# Minibinder design review: a bacterial GGDEF domain-containing protein

Target sequence: MLRETVSKIFGLQREIKDLRTKVEELSWDEPFGMWTRGAFLQFCRVMPRGIKTVAFIDFDDIHSLNERYGYSEVNRRVRSTFSIPFRRSDLIARWFSGDEIVILLDCDREGAELKIAQLHESARRHRLTFTYEIGEWDVGRQSILKVMENLSVKTSRKKTSSRNR

Starting binder sequence: MSAEEARSAASSFLEGDDEATVDFLERFLEELRRSDDDEEGVVDSPEERRAYQEAIFLAYALYAASQ

Computed backbone of the complex, before any changes:
Amino acid sequence: MLRETVSKIFGLQREIKDLRTKVEELSWDEPFGMWTRGAFLQFCRVMPRGIKTVAFIDFDDIHSLNERYGYSEVNRRVRSTFSIPFRRSDLIARWFSGDEIVILLDCDREGAELKIAQLHESARRHRLTFTYEIGEWDVGRQSILKVMENLSVKTSRKKTSSRNR
Amino acid sequence: MSAEEARSAASSFLEGDDEATVDFLERFLEELRRSDDDEEGVVDSPEERRAYQEAIFLAYALYAASQ
Repeated sequence: MLRETVSKIFGLQREIKDLRTKVEELSWDEPFGMWTRGAFLQFCRVMPRGIKTVAFIDFDDIHSLNERYGYSEVNRRVRSTFSIPFRRSDLIARWFSGDEIVILLDCDREGAELKIAQLHESARRHRLTFTYEIGEWDVGRQSILKVMENLSVKTSRKKTSSRNR
Repeated sequence: MSAEEARSAASSFLEGDDEATVDFLERFLEELRRSDDDEEGVVDSPEERRAYQEAIFLAYALYAASQ
């Protein structure tokens, strides 16, 4: 009993120290009020197995808006767009480009489409629009990077098709 | 548990109070299981979401390590 108790406490203390280091490595994007891509990937590594819904968002005309209004104003609009209710489990992060954002949702596609509609309405109030794609991520069976590559390609195709109209 | 309590517990963990941290994580995981589908699980601000998600990260990582 005493050996077991001491071993459990000692092992747990070591795990806690390792976890603190990992938390300190989670970087936050303060202008946008969301996680960095690196932090998002750390979350993905510890995520329990199961199916998650992934939304990939690419804001329209960000370069033109930055030229007209400046980075500070456009960043504020993006930050404000995401100031709507989210579940505490809804993970929001920057992706590779300054226009790209990923949302990880604990719901089905129908629920994700409802949240995206709310987000679209919020974006319009802040004079932004975006193109998006939704997919599934089978945690533990699929690479999140491959899921994101597929969504990025689909989003890019939508943007090209929309501009040709 | 409120966003302020979660933020305080996450801050305490980072300050090195191991027993308080374990107690927080166990209570937090239990509360998450009970209330995940409730309106109480909705977080209004990025700062509150950050605080919850730092705690969620720790809970997931600790749970995975315990398996």

Every structure and effect described here is a computed prediction rather than a measurement.

## Helix 4 and the loop leading into it

The starting design is the first template, and the first variant is R50L/Y52R. In binder helix 4, R50 lies against target W28 and W35, and Y52 against target R88. In predicted binding, the template has a large advantage. The variant cannot be placed reliably on the target. Leucine may lose arginine's favorable interaction with aromatic rings, and R52 may repel target R88.

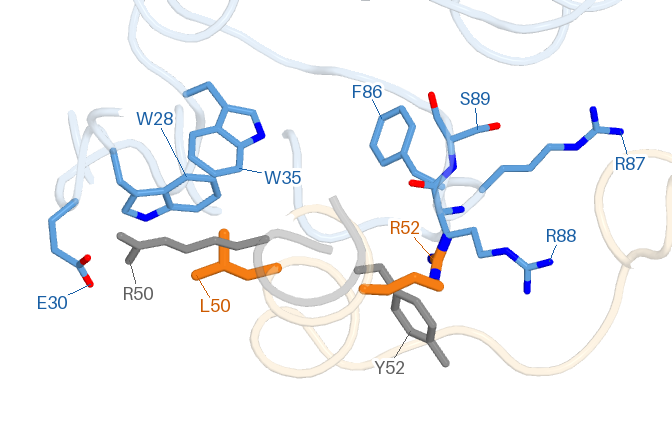
R50L/Y52R on the template's pose near target W28, W35 and R88, with old side chains gray, new ones orange and target residues blue. In every panel, a dashed line is a polar contact in that particular model; the text goes by what most predictions agree on, which may be fewer bonds.

V22I/R49Y changes binder V22, which has no steady target contact, and R49, which rests on target F86 and I92. The variant's predicted affinity is far lower than the template's. Its position is uncertain, but a rigid ring may fit poorly where the flexible arginine lay.

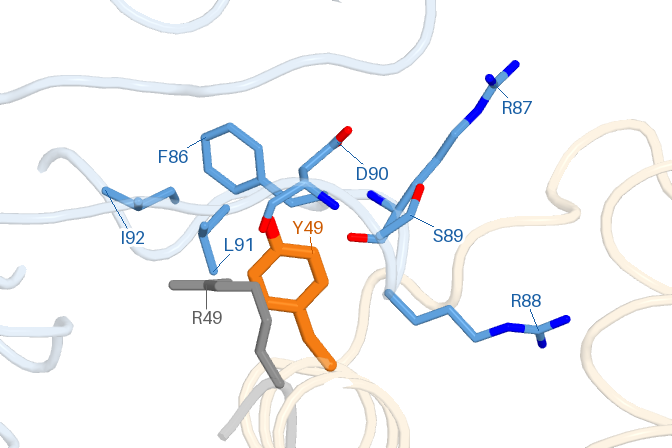
R49Y on the template's pose, near target F86 and I92.

V42R/R50K/Q53K alters binder V42, beside target P85; R50, on the target tryptophans; and Q53, which hydrogen-bonds to target W35 and the backbone of R88 and D90. Introducing these substitutions sharply lowers predicted affinity. No dependable complex emerges. Lysine cannot both donate and accept hydrogen bonds as glutamine does, a plausible cause that this combination cannot isolate.

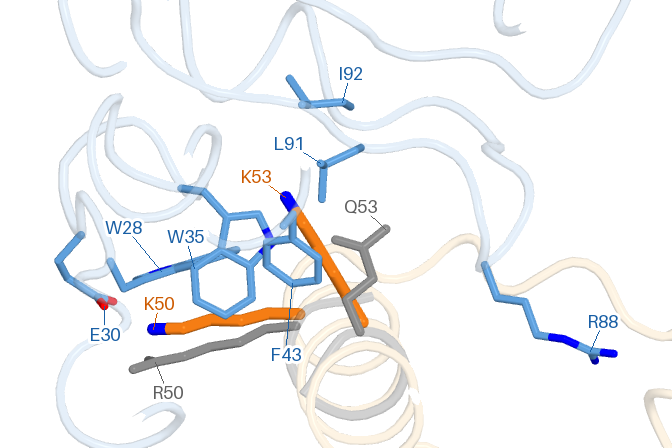
Q53K and R50K on the template's pose, near target W28, W35 and R88.

D44F/R50V replaces binder D44, which grazes target I84 and P85, and the arginine against target W28 and W35. Relative to the template, the modelled interaction is much weaker, and its geometry is unresolved. Loss of R50 is again a suspect, since valine has neither its reach nor its charge.

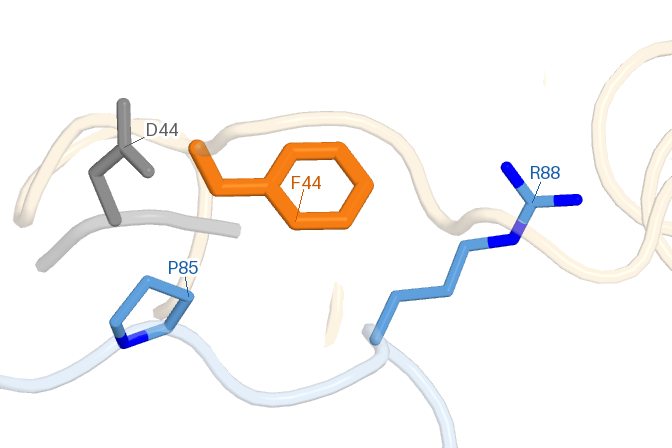
D44F on the template's pose, near target P85 and R88.

## The face against the target's N-terminal helical region

A61S/A65L changes binder A61, which touches target L19 and V46, and A65, which only brushes target E15. Once the pair is introduced, the predicted interaction is strengthened, and this variant becomes the template. S61 keeps the contact with target L19, while L65 reaches target I9 and E15. Binder D18 and T21 also meet target F10, and binder S66 meets target I9. Wider coverage of this largely hydrophobic surface probably helps, though neither substitution is tested alone.

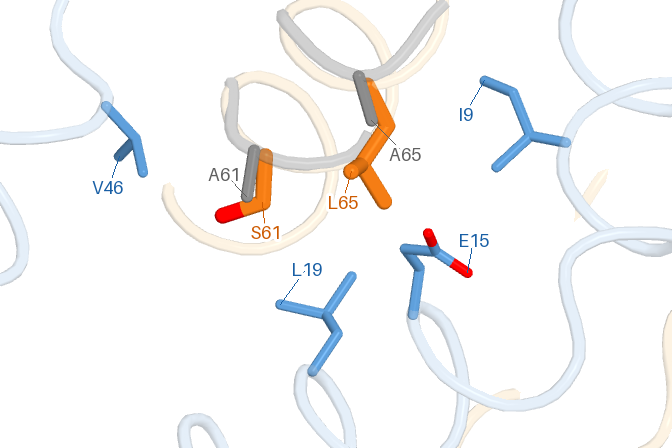
A61S/A65L with target I9, E15, L19 and V46.

In F13L/Y63H, binder F13 starts among target F10, I16, L19 and R20, while Y63 has no steady partner. Predicted binding is about tied, and the template stays. L13 touches target L12 and I16, and H63 remains unengaged. Binder D18 and T21 leave target F10, and binder E54 replaces L14 against target V23. The interface seems able to rearrange around a smaller hydrophobic residue.

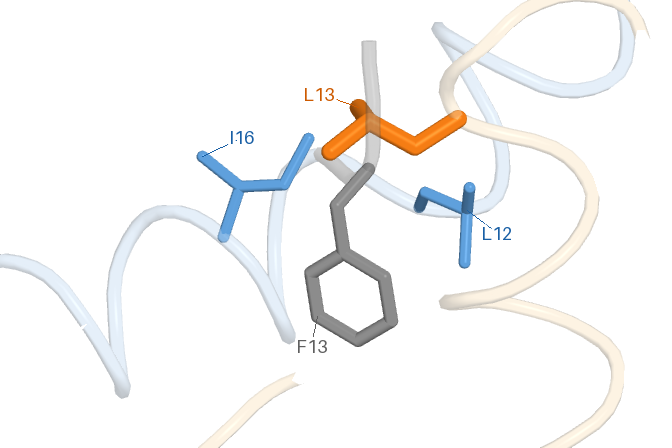
F13L with target L12 and I16, the old binder overlaid on the new pose.

Y52F/F57M changes binder Y52, against target R88, and F57, nestled among target K22, V23, L26, Q42, F43 and V46. The variant's computed affinity is far below the template's. F52 still meets target R88, but M57 retains only Q42 and F43, and the binder also loses contacts with target F10, L19 and V23 elsewhere. Methionine probably cannot fill the space as the broad ring does.

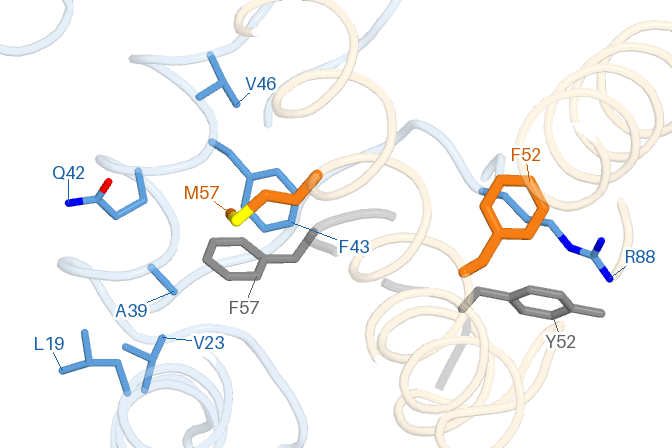
Y52F/F57M with target V23, Q42, F43, V46 and R88.

L14E/E26R/V43L involves three binder sites: L14 touches target R20, V23 and E24; E26 forms a salt bridge with target R3; and V43 shares a backbone hydrogen bond with target F86. Introducing the set greatly lowers expected affinity. With no trustworthy placement, the cause is uncertain. R26 would face another positive charge, and E14 would bring a carboxylate near target V23 and E24.

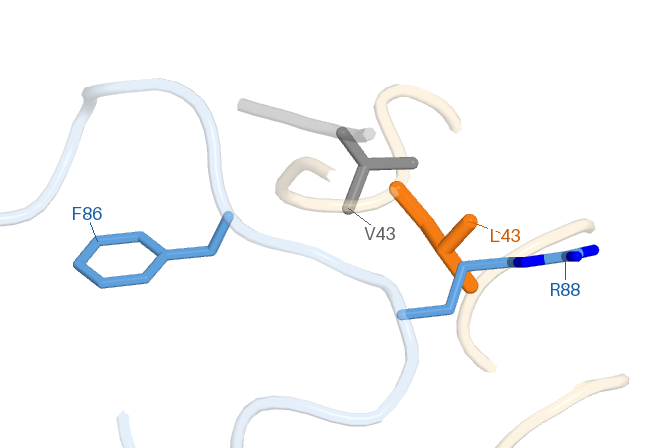
V43L on the template's pose, near target F86 and R88.

E26Q/F57M replaces the binder glutamate paired with target R3 and the ring lying among target V23, L26 and F43. Relative to the template, the predicted interaction is much weaker. The variant finds no clear binding position. A second setback with M57 supports a preference for phenylalanine, though neutralizing E26 may also contribute.

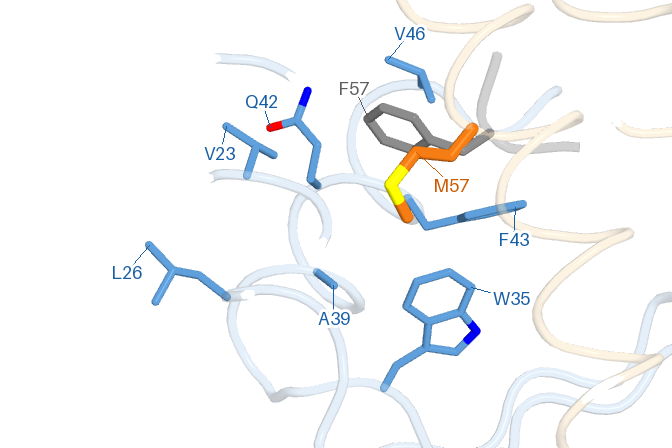
F57M with target V23, L26, Q42, F43 and V46.

## The tryptophan patch and contacts from helices 1 and 2

F13W/E54D changes binder F13, against target F10, I16, L19 and R20, and E54, against target W35. With both substitutions made, the modelled interaction is severely undermined. New contacts cannot be assigned. Since leucine was tolerated at position 13, tryptophan may be too bulky, or the shorter D54 may be responsible.

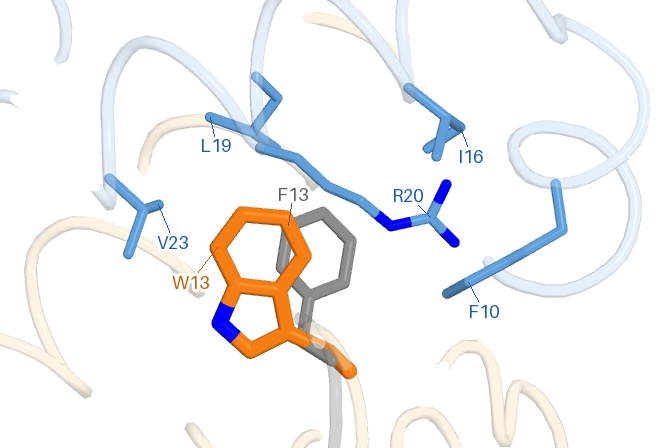
F13W on the template's pose, near target F10, I16, L19 and R20.

D23Q/R50V replaces binder D23, salt-bridged to target R3, and R50, against target W28 and W35. Predicted binding favors the template by a wide margin. The variant has no reliable pose, perhaps because two charged anchors disappear together. Leucine, lysine and valine at position 50 all accompany large losses, though always alongside other substitutions.

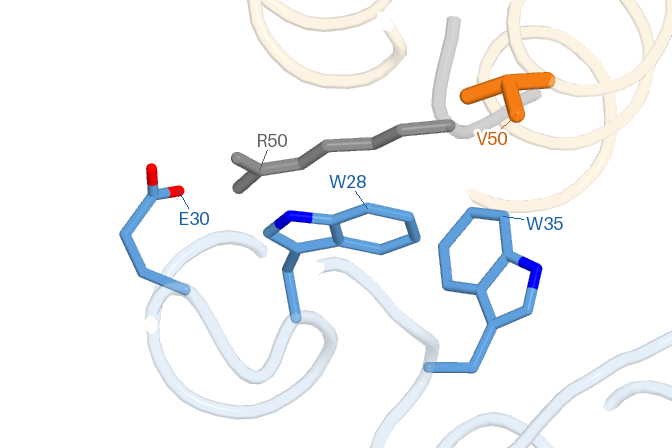
R50V with target W28, E30 and W35.

## The target's 83–90 loop and the interface rim

D44S/L58I changes binder D44, now resting on target I84 and P85, and L58, which skims target L19. The variant's predicted affinity is far higher, and it becomes the template. S44 keeps target I84, and I58 engages target V23. Binder R49 gains a hydrogen bond to the backbone of target F82 and regains contact with I92. Removing a charge beside nonpolar residues may let the loop settle, while isoleucine may fit the helical face better; their shares cannot be separated.

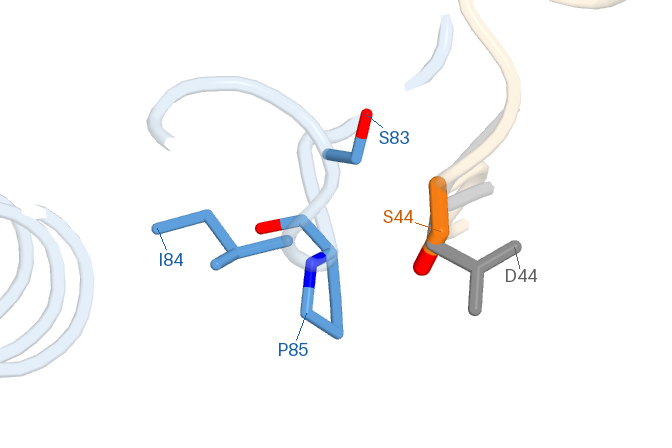
D44S with target S83, I84 and P85.

D17E/E39D/A64I alters three binder residues that lack steady target contacts. Introducing them lowers predicted affinity. E17 and D39 remain unengaged and I64 reaches target V46, but binder F13 loses target I16 and L19 and its backbone hydrogen bond to R20. Added bulk at position 64 may shift the binder, gaining a peripheral contact at the expense of established ones.

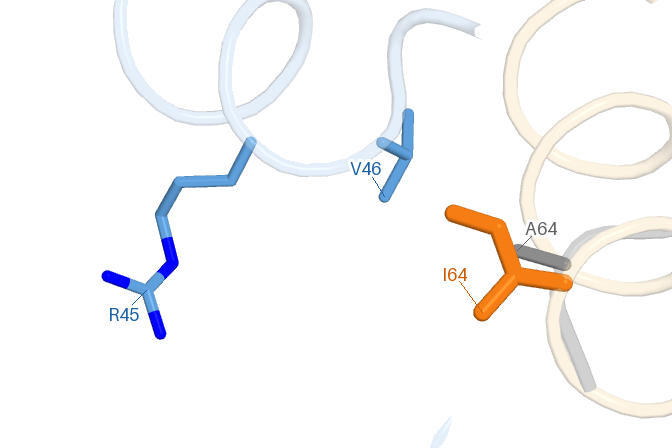
A64I with target R45 and V46.

In S11R/E40A/V42G, only binder V42 has steady partners beforehand, target P85 and F86. Relative to the template, the computed interaction is stronger, and all three substitutions are carried forward. R11 and A40 make no lasting contact, and G42 hardly reaches the target loop. Binder G41 loses its backbone hydrogen bond to target R88, while binder F28 comes against that arginine. Glycine may let the binder loop relax, but the contacts do not clearly explain the gain.

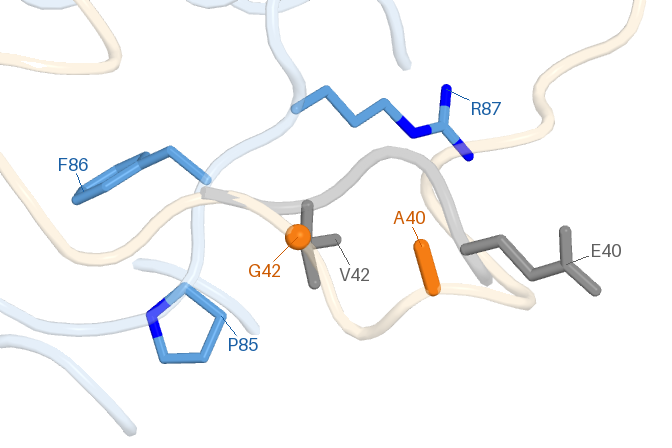
V42G and E40A with target P85, F86 and R87.

V43N/P46I/A59V changes binder V43, backbone-bonded to target F86; P46, against target G33; and A59, which has no steady partner. Once these are made, the predicted interaction is badly undermined. N43 loses the hydrogen bond, I46 meets target W28 instead of G33, and V59 stays unengaged. Despite new contacts elsewhere, binder F28 and L32 leave target R88, and binder S44 leaves target I84. V43 and P46 may help hold the loop in shape for backbone pairing.

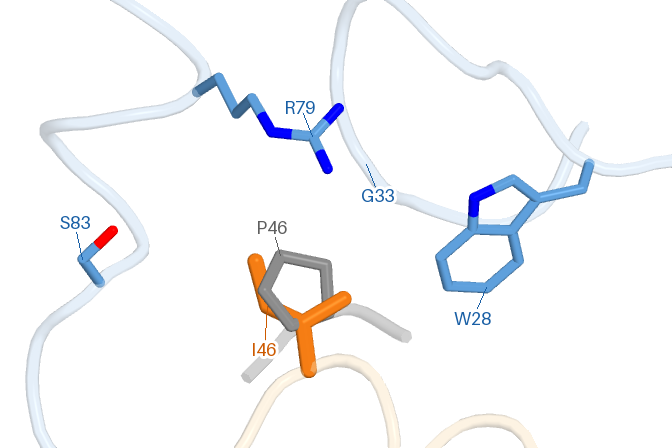
P46I with target W28, G33, R79 and S83.

E39D/V43N pairs a change at binder E39, which has no steady contact, with the same replacement of the valine bonded to target F86. In predicted binding, the advantage goes to the template. D39 forms a salt bridge with target R88 and a hydrogen bond to its backbone, but N43 disengages. Binder F28, L32 and S44 again lose their contacts. The new charge pair apparently cannot make up for these losses.

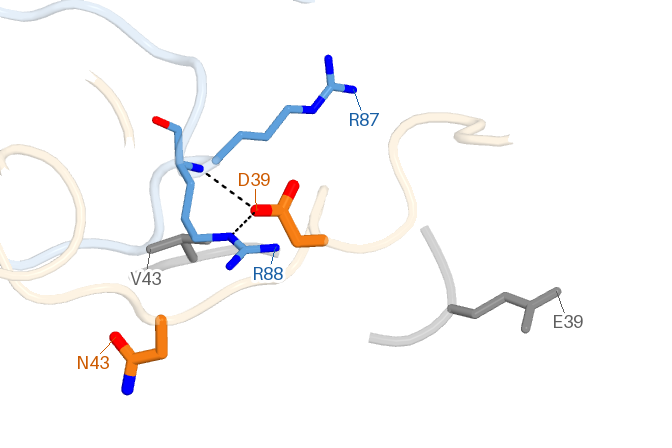
E39D/V43N with target R87 and R88, the old binder overlaid on the new pose.

A6Q/E39D changes two binder residues without steady target partners. The variant's expected affinity is far lower than the template's. Q6 just grazes target R88, while D39 touches target R87 and bonds to R88 as before. Binder F28, L32 and S44 lose their contacts even with V43 retained. D39 may draw target R88 out of a better arrangement, although Q6 could contribute.

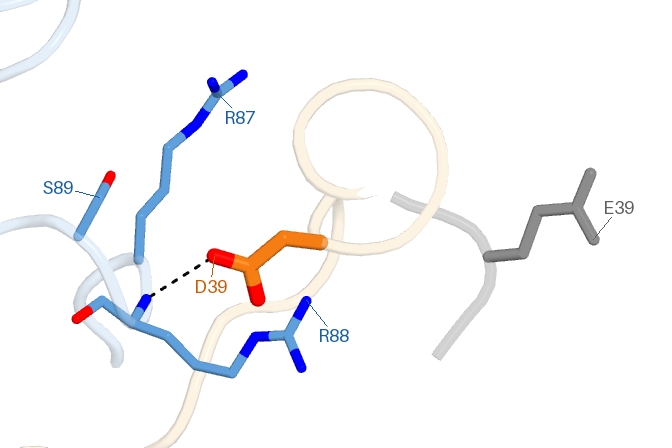
E39D with target R87, R88 and S89, the old binder overlaid on the new pose.

## The whole interface

The best design carries S11R/E40A/V42G/D44S/L58I/A61S/A65L and is predicted to bind far better than the starting design, with a confidently modelled interface.

Final binder sequence: MSAEEARSAARSFLEGDDEATVDFLERFLEELRRSDDDEAGGVSSPEERRAYQEAIFIAYSLYALSQ

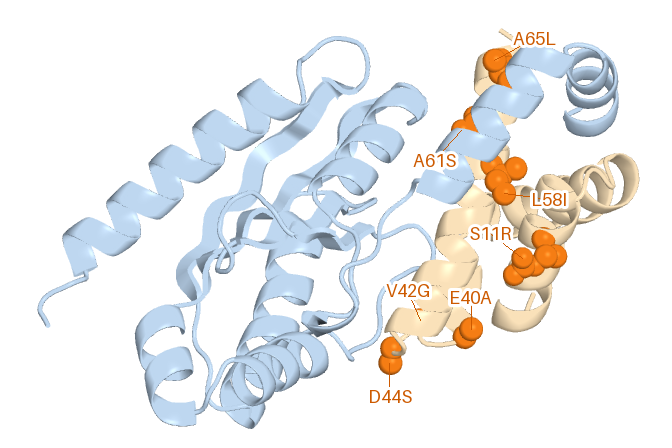
The final complex, with the target pale blue, the binder pale orange and side chains that differ from the start as orange spheres.

The predictions favor a binder anchored by helix 4, although all evidence on individual positions comes from combined substitutions. They favor arginine at 49 against target F86 and I92, arginine at 50 against target W28 and W35, a hydrogen-bonding glutamine at 53, and phenylalanine at 57 among target V23, L26, F43 and V46.

Along the target's N-terminal helical region, they favor hydrophobic binder residues: phenylalanine or leucine at 13, with L14, I58 and L65. Acidic residues at binder positions 23 and 26 complement target R3. Beside the target loop, the preferred arrangement has small, uncharged residues at binder positions 42 and 44, V43 backbone-paired with target F86, and binder F28 and L32 against target R88.

The predictions disfavor variants that replace the helix 4 anchors, remove the acids facing target R3, enlarge binder position 13 to tryptophan, or carry V43N or E39D. They also disfavor new rim contacts that come at the cost of those made by binder F13, F28 or L32.